Q: The target is pyridoxamine 5'-phosphate oxidase from Chloroflexota.

Target sequence: MVNKRKVIELSHVEIQNLLRTERVLQVASINKDGTPHLAPMWFVLEEDDSLVFTTYGRSQKVKNLERDPRVTLLVECGEMYDELRGVAIDGVAEIVRDPSQTANVMELTRLKDLGLGLKREPSNKTKTELPPAAYKRVVVRVFPKRYRSWDHSKI

Starting binder: MAISQEALDAIDNAKTPEEVVNAAVEIMKEAEAEFGDLDAPPGPSELSDAAKRMTDEELEEFKAIVERQYAAGEISDDYKDELLYVYIAYVGR

The predicted pose of the binder on its target:
């Protein structure tokens, strides 16, 4: 198994494909007492390779990331050992408090869930009023700094 | 999973719009207690799947039930807004 880590890594394109197809990432943030906070979130991959999701603005993860923006994300799939694929991403989070951007990311997330969002394009039709939830959620934008990946089908 | 199997079974087996609303409220309560977030998956995934099973007529009933429960003080404004986003997201698709 030594030296096999490089052989089983995902390429950049394979990472992008995984992030475009998987709906859920695990978000690890740092609590005030130094313990980890972990929560699943739906997310979208942006064209600049940042990852975005919306979440409740008063949530624990938002409090954590405003205090300490260091974040680790995990996306994985597969059930059998030889089918396991994943990527862990260390990054820095930015909190964006802008209901219009929040509504846009909520829409992109919905389109991804429906299989319609292969190329992100914000809908501006009939959207003169934002959904009320967009005033209560914020955008978390994660800028990746380091990728760690695996694809056991390459073993 | 932090969300109980009971809550996941309730949403998965919900047959009526009212059953969907009640199950979703319980999932959101568990998510809020566990993660400090009322909107954390997997609960939203199961709610999205339930919404996909509803017709537009059933989604209108879902909306009416959410509004009634809010007016009766049974759910908070935050819960109302999250549930009504389900209606907004899936009606007319």

A: All structures and binding outcomes here come from computed models of the complex, not from measurements.

Q: How does the binder fare with p.Pro41Tyr and p.Asp77Trp?

A: It is a far poorer predicted binder, with no reliable placement on the target. Pro41 sat against target Pro40, Met41 and Trp42, while Asp77 formed a salt bridge with target Lys136. The new aromatics may crowd the first site and forfeit charge pairing at the second.

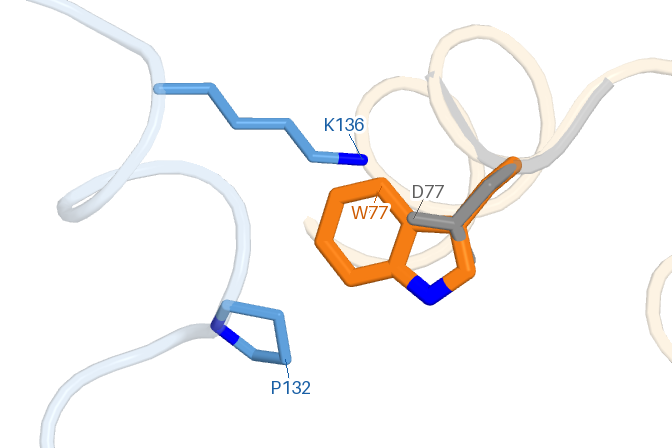
The p.Asp77Trp mutation overlaid on the starting pose, with the old side chain gray, the new orange, and target Pro132 and Lys136 blue. Here and below, any dashes link polar atoms that lie close in one sampled model; the description keeps to bonds found in a majority of the models.

Q: What about p.Leu38Pro, p.Pro44Ile and p.Asp77Glu?

A: This candidate outperforms the start in silico and becomes the parent sequence. Pro38 keeps leucine's contact with target Tyr56, perhaps stiffening the binder's loop. Ile44 grazes target Arg110 as well as Trp42, and Glu77 preserves the bridge to target Lys136. No single mutation can be credited.

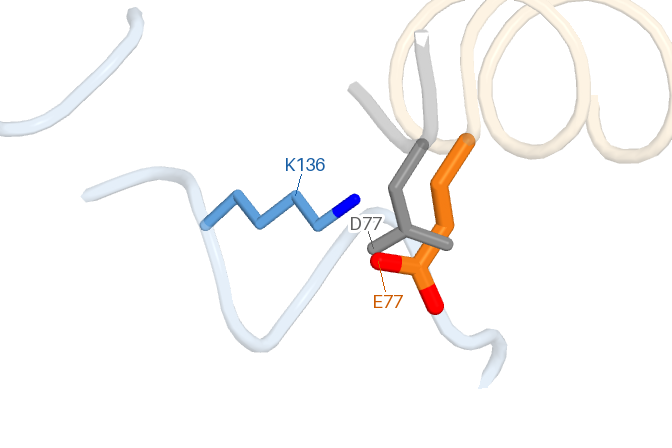
The p.Asp77Glu mutation beside target Lys136.

Q: And p.Phe35Trp with p.Asp81Asn?

A: The pair underperforms the parent sequence in silico. Trp35 retains contact with target Ala39 and Pro40 and adds a hydrogen bond to the target's backbone. Neutral Asn81, however, loses target Ala133 and the Lys136 salt bridge, which may outweigh that gain.

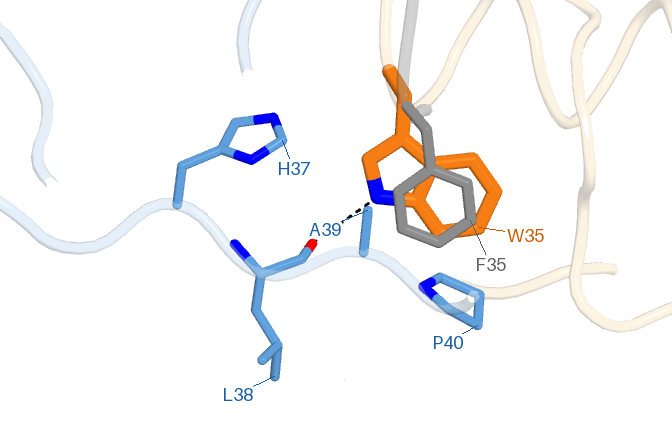
The p.Phe35Trp mutation with target His37, Leu38, Ala39 and Pro40.

Q: What do p.Pro38Val, p.Asp49Glu and p.Glu77Asp do?

A: They make a poorer predicted binder. Each keeps its target partner (Tyr56, Arg23 and Lys136, respectively), so direct contacts don't explain it. Contacts shift elsewhere, with binder Glu32 losing target Arg58 and binder Asp37 losing target Thr55.

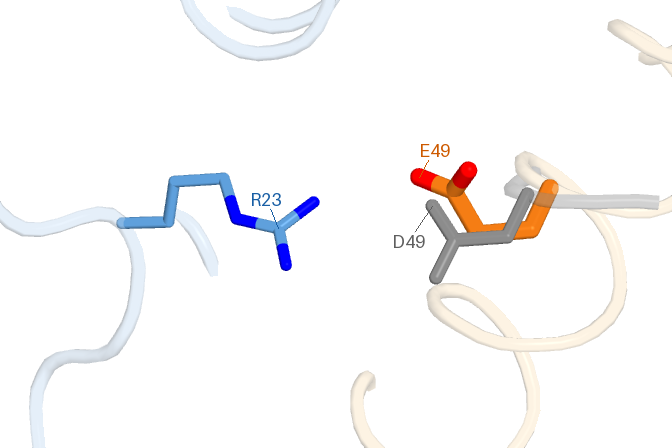
The p.Asp49Glu mutation beside target Arg23.

Q: How about p.Phe35Ile, p.Asp37Pro and p.Glu77Ile?

A: This candidate underperforms heavily in silico, and its binding mode is uncertain. Proline cannot supply Asp37's hydrogen bond to target Thr55, nor isoleucine Glu77's bridge to target Lys136. Removing the aromatic ring beside target Pro40 may also matter.

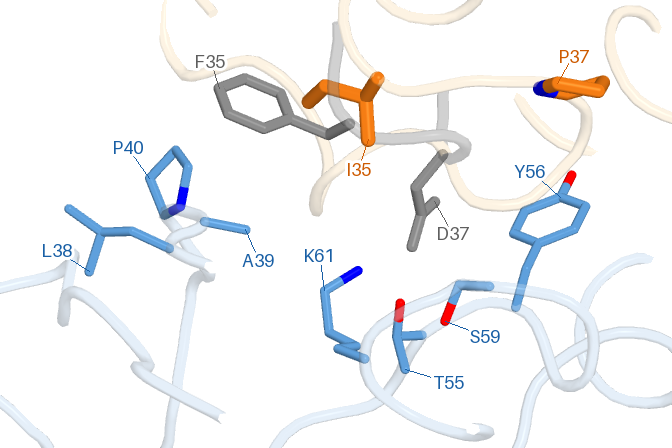
The p.Asp37Pro and p.Phe35Ile mutations overlaid on the parent pose, near target Ala39, Pro40 and Thr55.

Q: What happens with p.Ala40Asp and p.Ile88Thr?

A: Predicted binding is far poorer. In the binder's loop, Asp40 only brushes target Pro40, as alanine did, while Thr88 loses a light touch on target Pro131. Packing on target Val24, Ala133 and Arg137 also diminishes. Polar groups may suit these edges badly, though such faint contacts hardly explain the drop.

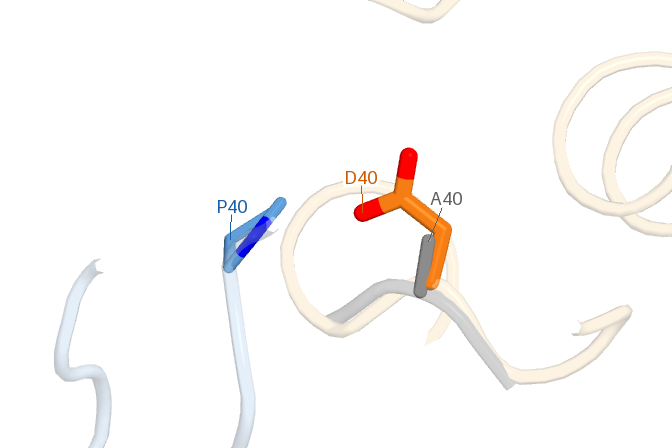
The p.Ala40Asp mutation beside target Pro40.

Q: And p.Glu32Ala, p.Ala40Ile and p.Asp49Lys?

A: The result is a much poorer predicted binder, lacking a dependable pose. Binder Glu32 and Asp49 paired with target Arg58 and Arg23, respectively. Deleting one charge and reversing the other plausibly hurts, while Ile40's part is unclear.

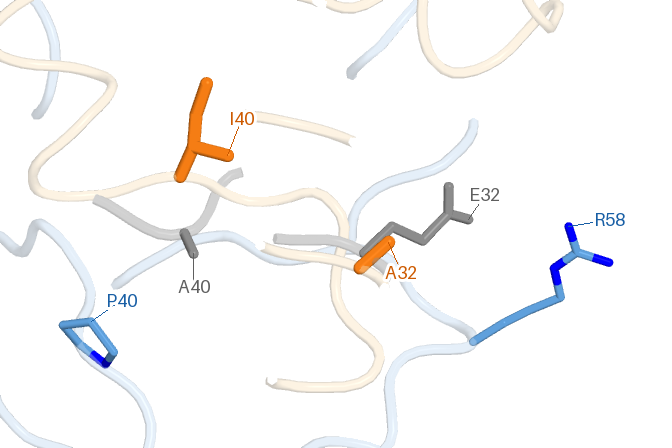
The p.Glu32Ala and p.Ala40Ile mutations with target Pro40 and Arg58.

Q: What of p.Pro38Leu, p.Ile44Pro and p.Lys52Arg?

A: In silico, it underperforms by a wide margin and cannot be placed reliably. Two mutations restore starting residues. The third alters Lys52, which formed a salt bridge and hydrogen bond with target Asp113. Bulkier arginine may fit poorly so near the target's positive Arg23, but its effect isn't isolated.

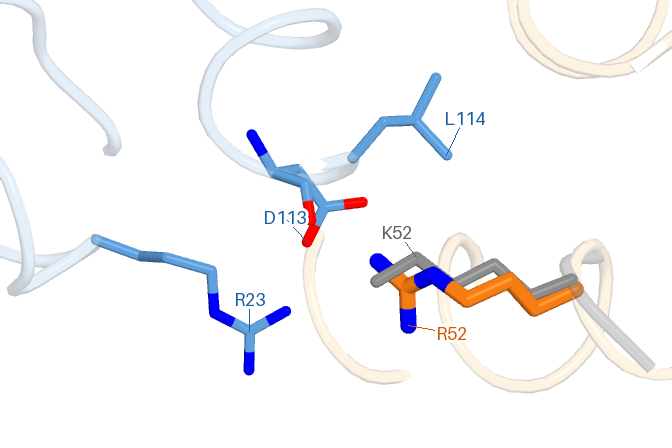
The p.Lys52Arg mutation overlaid on the parent pose, near target Arg23, Asp113 and Leu114.

Q: How do p.Asp37Arg and p.Glu82Asn fare?

A: They give a far poorer predicted binder with no convincing pose. Asp37 hydrogen-bonded to target Thr55, and Glu82 engaged target Tyr56 and Arg137. Asparagine cannot keep the Arg137 salt bridge, and the new arginine may be repelled by target Arg58 and Lys61.

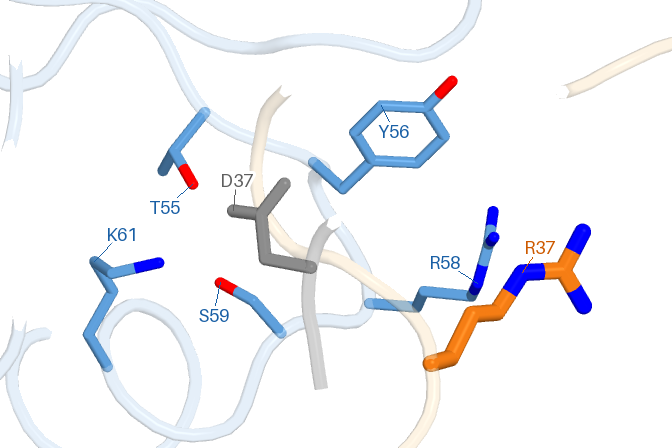
The p.Asp37Arg mutation overlaid on the parent pose, near target Thr55, Arg58 and Lys61.

Q: What about p.Asp39Asn, p.Asp78Trp and p.Ala89Gln?

A: This candidate greatly underperforms in silico, leaving its contacts uncertain. Asp39 bridged to target Arg137, Asp78 to target Arg58 and Lys136, and Ala89 rested against target Arg110. Lost charge pairing and added bulk are both plausible causes.

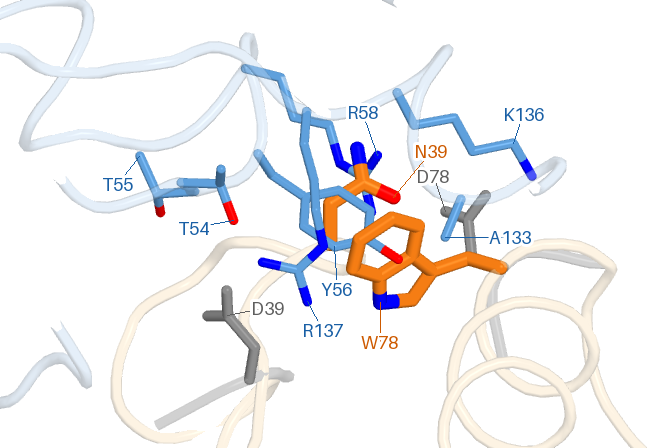
The p.Asp78Trp and p.Asp39Asn mutations overlaid on the parent pose, near target Arg58, Lys136 and Arg137.

Q: And p.Phe35Tyr with p.Pro38Ala?

A: Together they yield a much poorer predicted binder. Tyr35 keeps target Pro40 but loses Ala39, and Ala38 gives up proline's contact with target Tyr56. Neighbouring binder Asp37 also loses target Thr55, suggesting a less well seated loop.

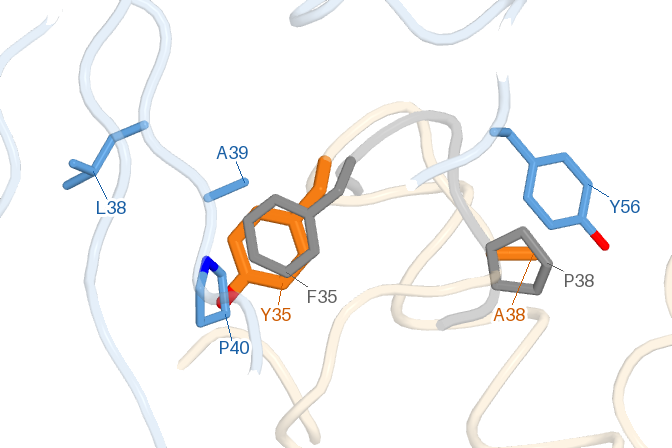
The p.Phe35Tyr and p.Pro38Ala mutations with target Ala39, Pro40 and Tyr56.

Q: What do p.Phe35Trp, p.Ser48Glu and p.Lys52Met do?

A: The candidate underperforms sharply in silico, with no trustworthy pose. Ser48 lay against target Trp42, and Lys52 paired with target Asp113. Adding an acid while removing that lysine may leave like charges facing each other. Trp35's share is unknown.

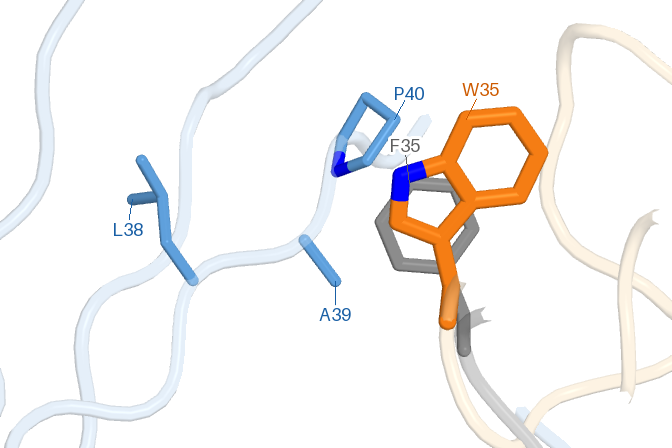
The p.Phe35Trp mutation with target Leu38, Ala39 and Pro40.

Q: How about p.Ser45Met and p.Glu82Trp?

A: This is a poorer predicted binder. Met45 trades serine's hydrogen bond to target Trp42 for packing there and on target Val24. Trp82 touches target Arg137 but loses that salt bridge and the hydrogen bond to target Tyr56. The packing apparently doesn't repay the polar losses.

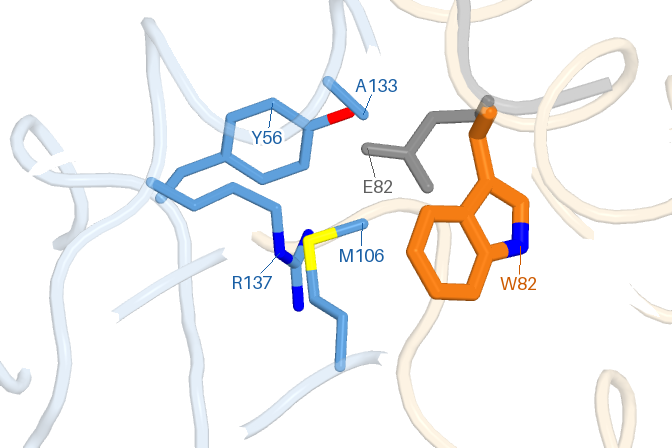
The p.Glu82Trp mutation with target Tyr56, Met106, Ala133 and Arg137.

Q: What happens with p.Phe35Tyr, p.Asp39Ile and p.Pro41Ala?

A: This candidate outperforms the parent sequence in silico and replaces it. Tyr35 packs as phenylalanine did. Ile39 gives up a salt bridge to target Arg137 but lies against it, Thr55 and Tyr56. Ala41 loses target Trp42 yet gains a backbone hydrogen bond with target Pro40, probably through the amide hydrogen that proline lacks. Either trade could contribute.

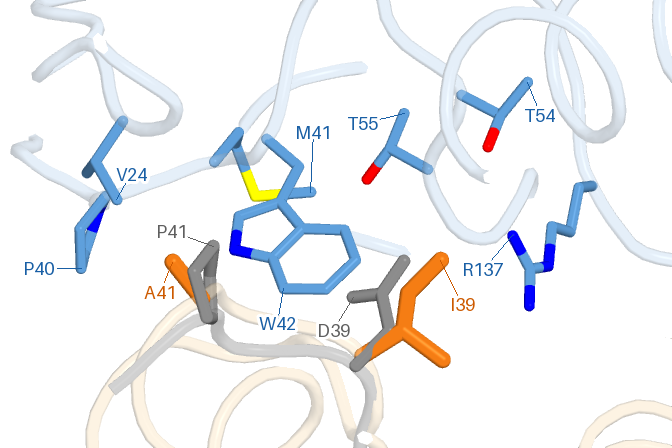
The p.Pro41Ala and p.Asp39Ile mutations with target Val24, Pro40, Met41, Thr55 and Arg137.

Q: And p.Met28Leu with p.Ile65Val?

A: The pair makes a better predicted binder and is carried forward. Neither position, in the binder's second and fourth helices, steadily touches the target before or after. Contacts don't explain the gain, though altered packing within the binder might.

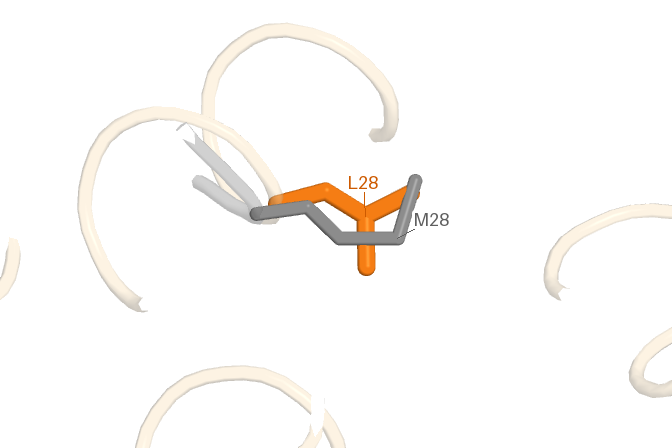
The p.Met28Leu mutation, with no target residue near enough to draw.

Q: Which candidate is best overall?

A: That last one, which far outperforms the start in silico and has a confidently modelled interface. It carries p.Met28Leu, p.Phe35Tyr, p.Leu38Pro, p.Asp39Ile, p.Pro41Ala, p.Pro44Ile, p.Ile65Val and p.Asp77Glu.

Final binder: MAISQEALDAIDNAKTPEEVVNAAVEILKEAEAEYGDPIAAPGISELSDAAKRMTDEELEEFKAVVERQYAAGEISEDYKDELLYVYIAYVGR

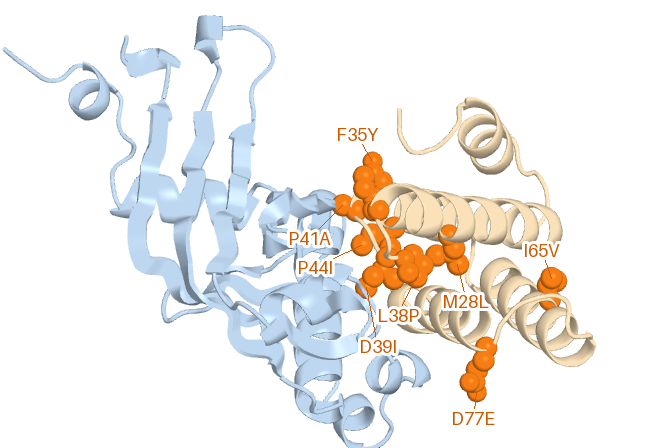
The final complex, with the target pale blue, the binder pale orange and side chains that differ from the start as orange spheres.

Q: What does this target want from a binder?

A: The predictions favor acids at binder positions 32, 37, 77, 78, 81 and 82, facing target Arg58, Lys61, Lys136 and Arg137, and a lysine at 52 opposite target Asp113.

They also favor close packing: an aromatic at 35 on target Pro40, Pro38 and Ile39 on target Tyr56, and a small residue at 41 with its backbone free to hydrogen-bond. Binder Ser45 and Ser48 meet target Trp42, while binder Tyr85, Ala89 and Tyr90 cover target Met106, Arg110 and Leu114.

They disfavor stripping those acids, placing positive charge near the target's basic residues, and adding bulk at 41, 45 or 48. Because every candidate combines mutations, these preferences remain inferences.